Researcher: What is the starting design, and how does it sit? It is a nanobody (VHH) against a bacterial DNA binding HTH domain-containing protein, with each chain numbered sequentially.

Target: MLAEGRSGISSGPLDDIPAMDTVISDHIRRVLGFTKGRVHGKCGAADILRMNPSTLRYRMDKLGLTYGKNYRK

Starting nanobody: QVKLEESGGGLVQAGRSLRLSCAASEHLSSILLMGWFRQAPGKERESVAVIRIGDGSTSYADSVKGRFTISRDNAKKTLYLQMNSLKPEDTAVYYCAALARPPYSPPSWGQGTQVTVSS

The two are predicted to dock like this:
Amino acid sequence: MLAEGRSGISSGPLDDIPAMDTVISDHIRRVLGFTKGRVHGKCGAADILRMNPSTLRYRMDKLGLTYGKNYRK
Amino acid sequence: QVKLEESGGGLVQAGRSLRLSCAASEHLSSILLMGWFRQAPGKERESVAVIRIGDGSTSYADSVKGRFTISRDNAKKTLYLQMNSLKPEDTAVYYCAALARPPYSPPSWGQGTQVTVSS
């Protein structure tokens, strides 16, 4: 009978090489959670990410992320 | 998951000052971003001030710029909001928020502390 392991230290997210769009989406999503979906203005997601709000919205649209008044939090 | 506990709210006359504190359950080096938000009755929660823990850079809402100062004390694992020249319009529940470093976790929020500014 084989005792297949759990290992002490196993793979986690840091051991994978995720796609660039996955990394970018996660990064933006975390900041949107912090701002409750707000994109523009001081302390908004674009300000925090040091990005132009229009550029950030474009990237979010391409990535399928919800923001602004459609954000559910 | 970082736990956050706000304190320092209360009733204060316009023109006076108040300092809010936010105690974190973890050392601030494990946190990327901290901030203060506020919500007045019948209004949406709004950002007040944000600090990037790594480089100490800050952003302030226009309505509080020049009057409020966000700061931290790493040894005490505490975030502060110094609120000067308070106005009745600053009346709200104030919330502390934090975004931890990876491995990923969602933003953490405190329960809030009430600030009431009387005219």
């Amino acid at each position: 009978m084989l005792a297949e392991g759990r290992s002490g230290i196993s793979s986690g997210p840091l051991d994978d090489i995720p796609a660039m769009d996955t990394v970018i989406s996660d990064h933006i999503r975390r900041v949107l959670g912090f701002t409750k979906g707000r994109v523009h203005g001081k302390c908004g997601a674009a300000d925090i990410l040091r990005m132009n709000p229009s550029t950030l919205r474009y990237r979010m649209d391409k990535l399928g992320l919800t923001y602004g008044k459609n954000y559910r939090k | 998951q970082v736990k956050l506990e706000e304190s320092g709210g209360g009733l204060v006359q316009a023109g006076r000052s108040l300092r809010l504190s936010c105690a974190a359950s973890e050392h601030l080096s494990s946190i990327l971003l901290m901030g203060w938000f506020r919500q007045a009755p019948g209004k949406e929660r709004e950002s007040v001030a944000v600090i990037r823990i790594g480089d100490g850079s800050t952003s302030y809402a226009d309505s509080v710029k020049g009057r409020f100062t966000i700061s931290r004390d790493n040894a005490k694992k505490t975030l502060y909001l110094q609120m000067n020249s308070l106005k009745p319009e600053d009346t709200a529940v104030y919330y502390c928020a934090a975004l931890a470093r990876p491995p990923y976790s969602p933003p953490s929020w405190g329960q809030g502390t009430q600030v009431t500014v009387s005219s």

Modeller: It has no reliable placement on the target. All structures and binding changes here are computed predictions, not laboratory measurements. Each edit is made on the best design so far and compared with it.

Researcher: What does p.Tyr104Trp do in CDR3?

Modeller: It is predicted to be neutral and is not kept. With either aromatic ring, the nanobody's position remains uncertain.

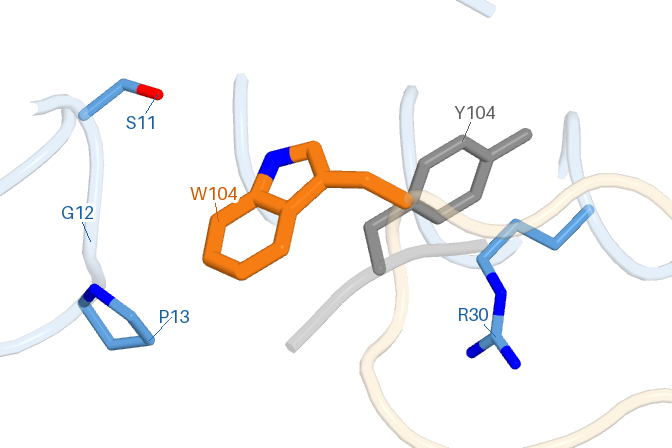
p.Tyr104Trp with target Ser11, Gly12, Pro13 and Arg30; in close-ups, old side chains are gray, new ones orange and target residues blue. Only one of the repeated predictions is pictured each time, with dashes for its possible hydrogen bonds; the discussion ignores those that don't recur across predictions.

Researcher: And p.Gly35Pro/p.Ala100Thr, in CDR1 and CDR3?

Modeller: The pair ranks lower and is dropped. There is still no dependable pose to explain why, and neither edit can be singled out.

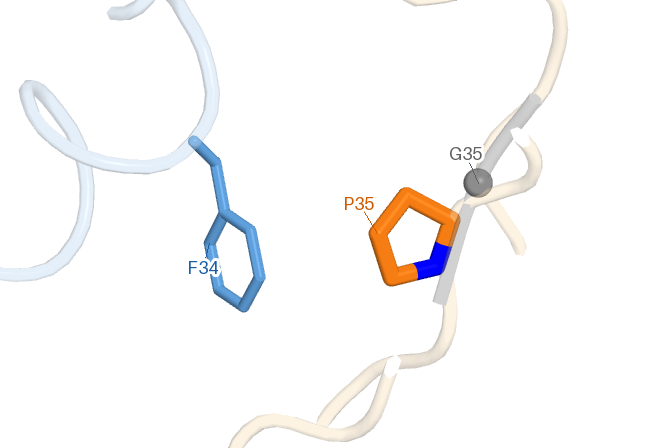
p.Gly35Pro with target Phe34.

Researcher: What about p.Ser59Ile in CDR2?

Modeller: Predicted binding is stronger, making this the best design so far. A defined pose appears, with Ile59 against the target's Lys42, Cys43, Asp47 and Ile48. Its branched hydrocarbon probably covers nonpolar surface that a small, polar serine cannot.

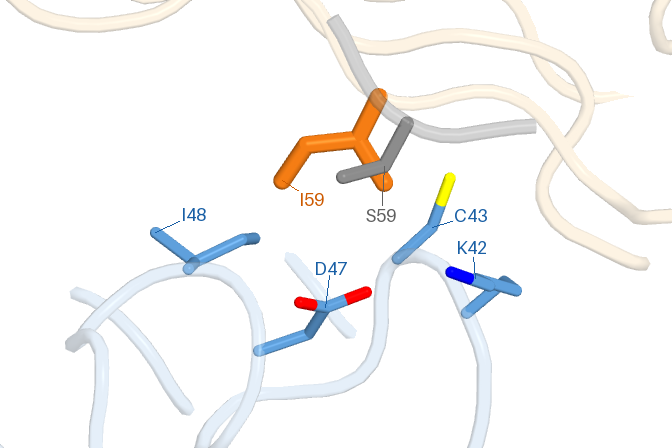
p.Ser59Ile with target Lys42, Cys43, Asp47 and Ile48.

Researcher: How does p.Ala100Pro fare in CDR3?

Modeller: It ranks about level, so alanine stays. Both residues hydrogen-bond to target Arg30 through their backbone, which proline can still do with its carbonyl. Framework Trp109 gains contact with target Phe34, to no evident benefit.

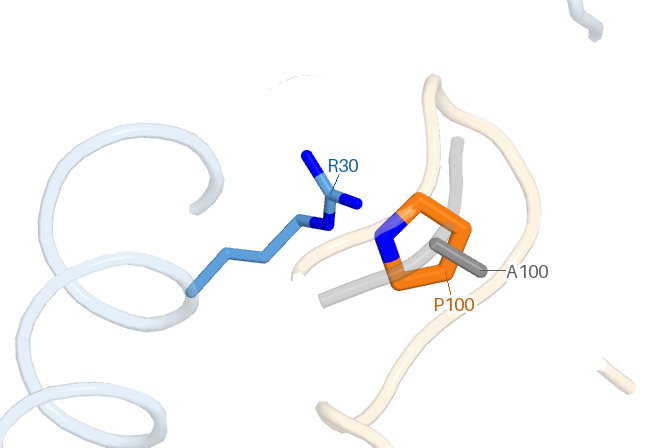
p.Ala100Pro with target Arg30.

Researcher: What happens with p.Ile59Gly?

Modeller: It is predicted to bind far worse, so Ile59 remains. Glycine has no side chain to lay against target Lys42, Cys43, Asp47 and Ile48, and the pose becomes uncertain. Together with the serine result, this suggests that the position needs nonpolar bulk.

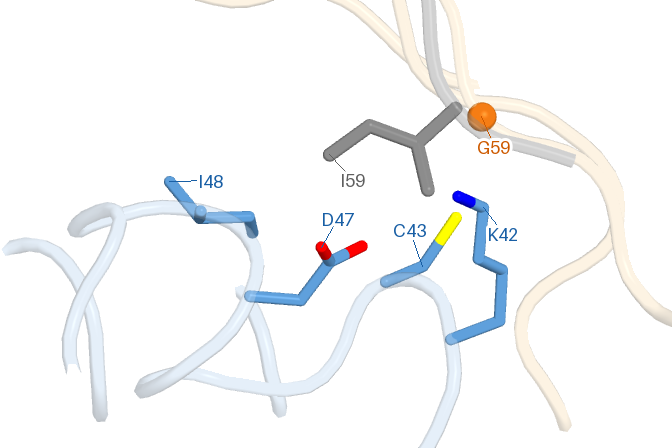
p.Ile59Gly with target Lys42, Cys43, Asp47 and Ile48.

Researcher: And p.Arg101Asn in CDR3?

Modeller: That ranks lower and is discarded. The arginine only grazes target Arg30, while the shorter asparagine makes no consistent contact. So small a difference hardly explains the result.

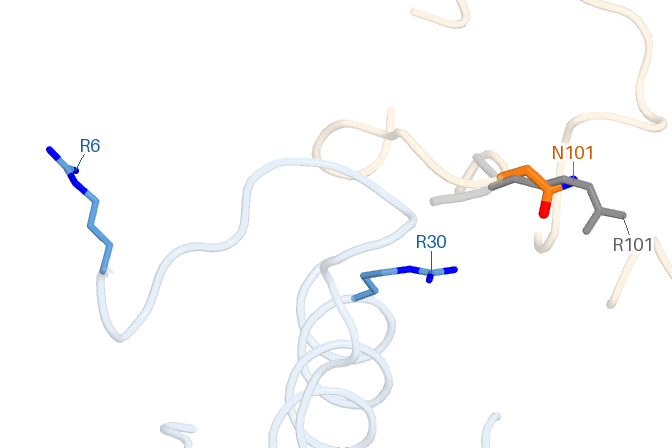
p.Arg101Asn with target Arg6 and Arg30.

Researcher: What comes of p.Arg52Asp/p.Leu99Gly, in CDR2 and CDR3?

Modeller: Predicted binding is much weaker, and neither is kept. The nanobody's Arg52 hydrogen-bonds to the backbone of target Asp47 and Ile48 and rests against Ile48 and Arg50, while its Leu99 lies against target Arg30. Aspartate might seem a better partner for the positive Arg50, but the variant has no settled pose. Either edit could be responsible.

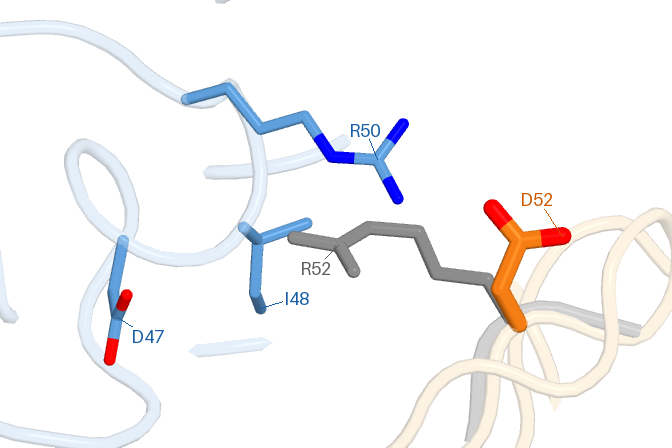
p.Arg52Asp with target Asp47, Ile48 and Arg50, the variant laid onto the earlier design's pose.

Researcher: What about p.Arg52Phe alone?

Modeller: It is predicted to weaken binding, so Arg52 stays. The ring still meets target Ile48, but loses the Arg50 contact and cannot donate hydrogen bonds to the target's backbone. Those interactions seem to outweigh the cost of having two positive charges close together.

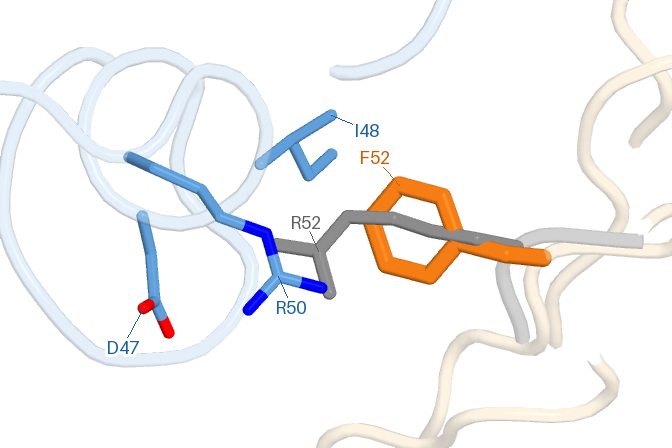
p.Arg52Phe with target Asp47, Ile48 and Arg50.

Researcher: How does p.Ala98Leu do in CDR3?

Modeller: It ranks far lower and is dropped. Alanine just brushes target Phe34, and with leucine there is no reliable placement. The larger side chain may crowd the interface or disturb the base of the loop.

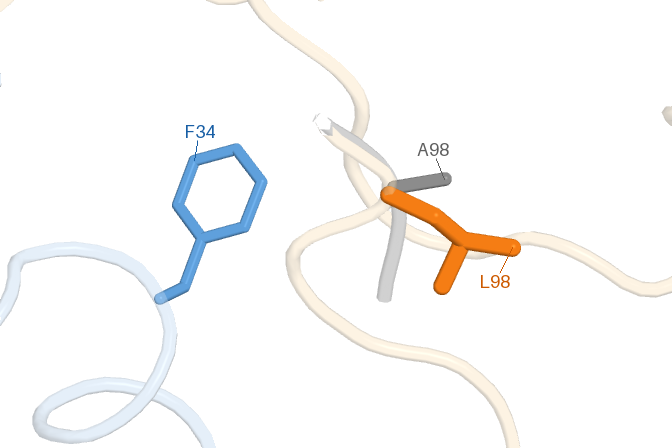
p.Ala98Leu with target Phe34, the variant laid onto the earlier design's pose.

Researcher: And p.Met34Trp in CDR1?

Modeller: The variant is predicted to bind worse and is set aside. The nanobody's Met34 has only marginal contact with the target's Phe34, yet tryptophan leaves the pose uncertain. This position usually points into the nanobody's core, where a large ring may not fit.

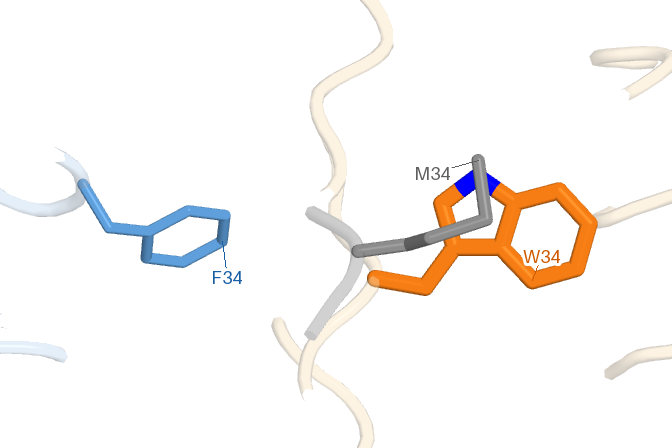
p.Met34Trp with target Phe34.

Researcher: What does p.Val50Leu do in CDR2?

Modeller: It is predicted to be deleterious, so valine remains. The nanobody's Val50 nestles against target Phe34, Cys43 and Ile48, whereas leucine gives no clear pose. Both are hydrophobic, so size and branching probably matter here.

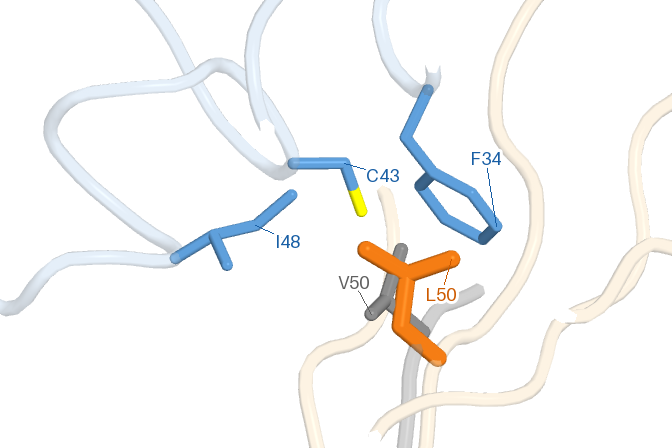
p.Val50Leu with target Phe34, Cys43 and Ile48.

Researcher: What about p.Ile59Val/p.Leu99Pro?

Modeller: Predicted binding is about unchanged, and the pair is not adopted. Val59 keeps target Cys43 and Asp47 but loses Lys42 and Ile48, while position 99 shifts from target Arg30 to Phe34.

Elsewhere, the nanobody's Asp62 reaches target Lys42, its Pro103 meets target Asp26, and its Arg101 takes over the backbone bond to Arg30 from Ala100. Its Pro102 and Pro107 lose contact with target Arg30 and Phe34, respectively. The gains and losses may cancel.

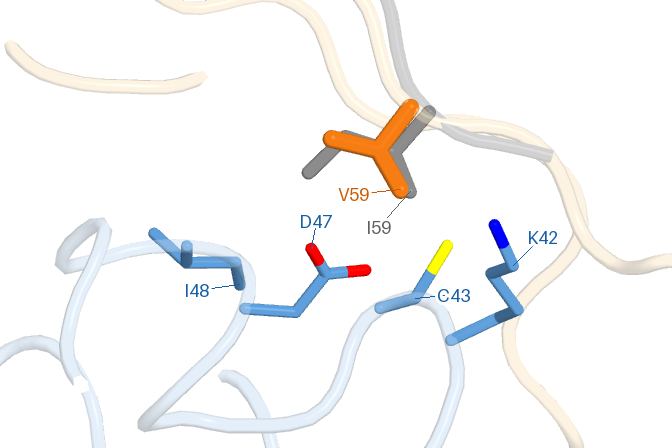
p.Ile59Val with target Lys42, Cys43, Asp47 and Ile48.

Researcher: And p.Ser105Thr/p.Pro106Gly in CDR3?

Modeller: This ranks higher and becomes the best design so far. Position 105 still only skims target Arg30 and position 106 still has no lasting contact, but the nanobody's Leu99 now reaches target Val31. The effect may be indirect, through a change in loop shape, and neither edit can be credited alone.

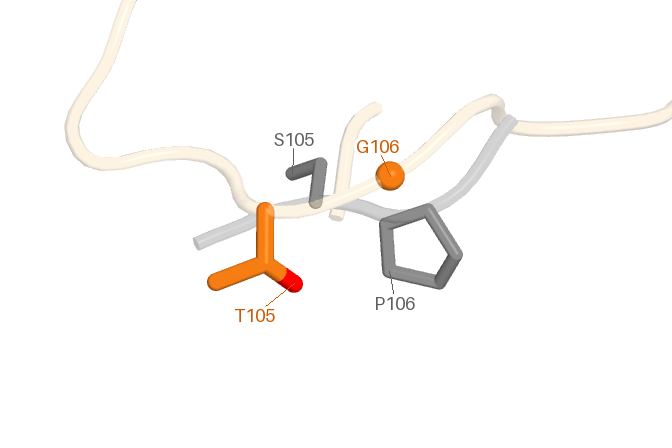
p.Ser105Thr/p.Pro106Gly, with no target residue close enough to be drawn.

Researcher: How does p.Pro102Arg fare in the same loop?

Modeller: It is predicted to strengthen binding and is carried forward. Proline rests against target Arg30, whereas Arg102 hydrogen-bonds to it through the backbone. The nanobody's Thr105 also bonds to Arg30, and its Tyr104 gains packing and a backbone hydrogen bond with target Asp26. Removing proline's constraint may let the loop settle along this helix; no salt bridge points to a role for the new charge.

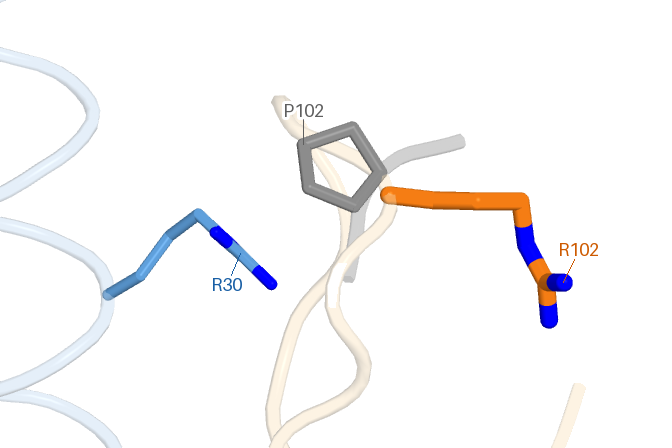
p.Pro102Arg with target Arg30.

Researcher: What happens with p.Arg52Gln?

Modeller: It is predicted to bind much worse, so Arg52 is retained. Glutamine keeps the hydrogen bond to target Ile48's backbone, but loses the one to Asp47 and the packing against Ile48 and Arg50. The nanobody's Ile59 also leaves target Lys42. Arginine's reach and multiple hydrogen-bond donors seem to supply what neither glutamine nor phenylalanine can.

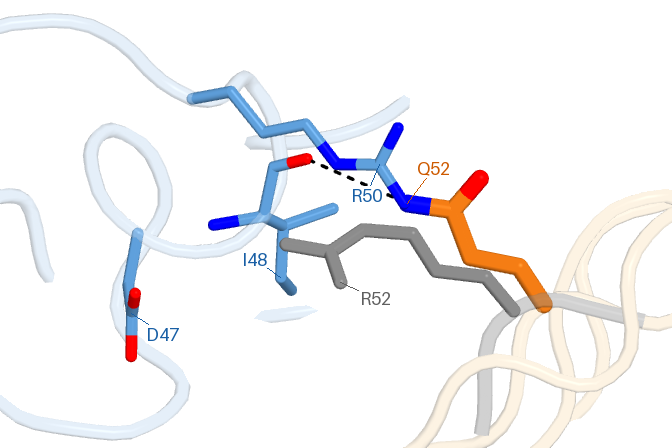
p.Arg52Gln with target Asp47, Ile48 and Arg50.

Researcher: And p.Leu33Met in CDR1?

Modeller: Predicted binding is weaker, and leucine stays. Methionine keeps leucine's contacts with target Phe34 and Ile48 and adds Val31, but the nanobody's Val50 loses Ile48. Touching more residues need not help if, as may happen here, it disturbs a neighbour's fit.

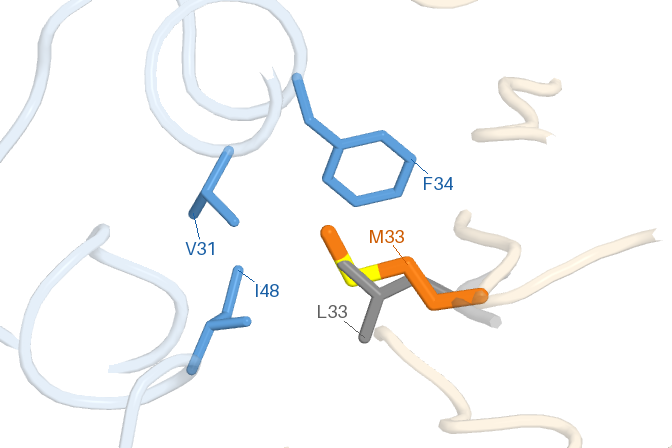
p.Leu33Met with target Val31, Phe34 and Ile48.

Researcher: What does p.Pro103Leu do in CDR3?

Modeller: It is predicted to be neutral and is not kept. Both residues make only glancing contact with target Asp26 and Arg30, so the interface probably depends little on this side chain.

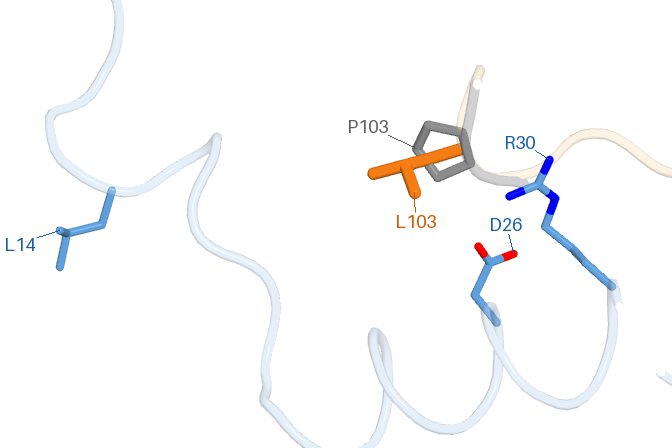
p.Pro103Leu with target Leu14, Asp26 and Arg30.

Researcher: What about p.Leu33Gly?

Modeller: It ranks much lower and is discarded. The side chain that covers target Phe34 and Ile48 is gone, and the placement becomes unreliable. Given the methionine result, this spot appears to need both hydrophobic bulk and a suitable shape.

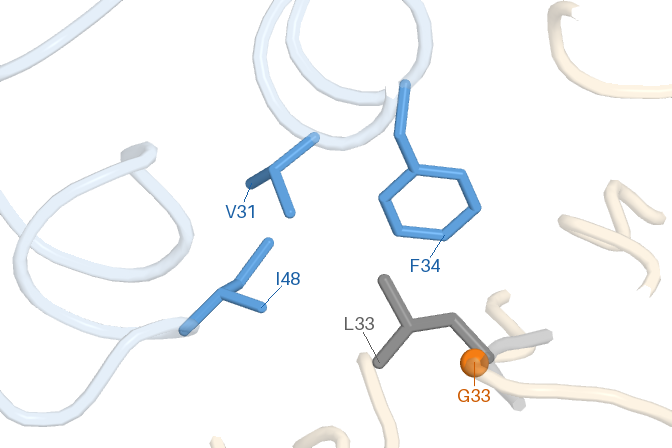
p.Leu33Gly with target Val31, Phe34 and Ile48.

Researcher: And p.Ala100Pro on the present design?

Modeller: This time it is predicted to be beneficial, and it is kept. The backbone hydrogen bond to target Arg30 persists, so the contacts do not explain the gain. Since the neutral round with this edit, positions 102, 105 and 106 have changed, and proline may help stiffen the altered loop.

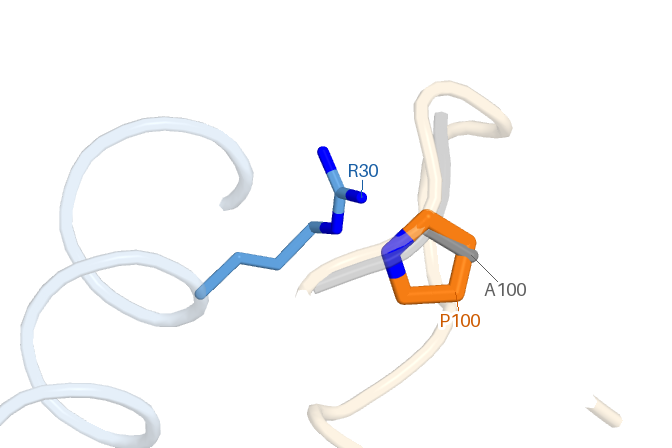
p.Ala100Pro with target Arg30.

Researcher: Which design is best overall?

Modeller: The one carrying p.Ser59Ile/p.Ala100Pro/p.Pro102Arg/p.Ser105Thr/p.Pro106Gly. It ranks far higher than the start, though confidence in its predicted interface is only moderate.

Final nanobody: QVKLEESGGGLVQAGRSLRLSCAASEHLSSILLMGWFRQAPGKERESVAVIRIGDGSTIYADSVKGRFTISRDNAKKTLYLQMNSLKPEDTAVYYCAALPRRPYTGPSWGQGTQVTVSS

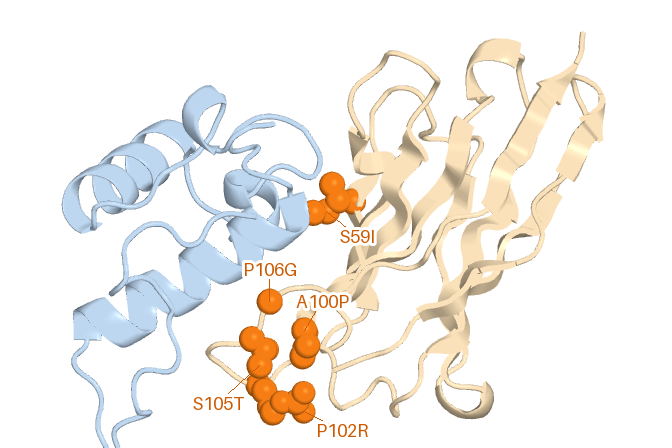
The whole final complex, with the target pale blue, the nanobody pale orange and side chains that differ from the start as orange spheres.

Researcher: What does this target want from a binder?

Modeller: The predictions favor closely fitted hydrophobic side chains over the target's Phe34, Cys43 and Ile48. The nanobody's Leu33, Val50 and Ile59 supply these, with Phe37, Ala97 and Pro107 also against Phe34. Beside that patch, they favor a long hydrogen-bond donor, Arg52, reaching the backbone of target Asp47 and Ile48. Target Arg50 forms a salt bridge with the nanobody's Asp55 and a hydrogen bond with its Ser57, though neither position is varied here.

Along the target's helix, the favored CDR3 offers backbone hydrogen bonds to Arg30 from Pro100, Arg102 and Thr105, so loop shape probably matters more there than charge. Its Leu99 lies against target Arg30 and Val31, and its Tyr104 against target Leu14, Thr22 and Asp26.

In the nanobody, the predictions argue against stripping the side chain from position 33 or 59, swapping Leu33 for methionine, enlarging Met34, Val50 or Ala98, shortening Arg101 to asparagine, or replacing Arg52.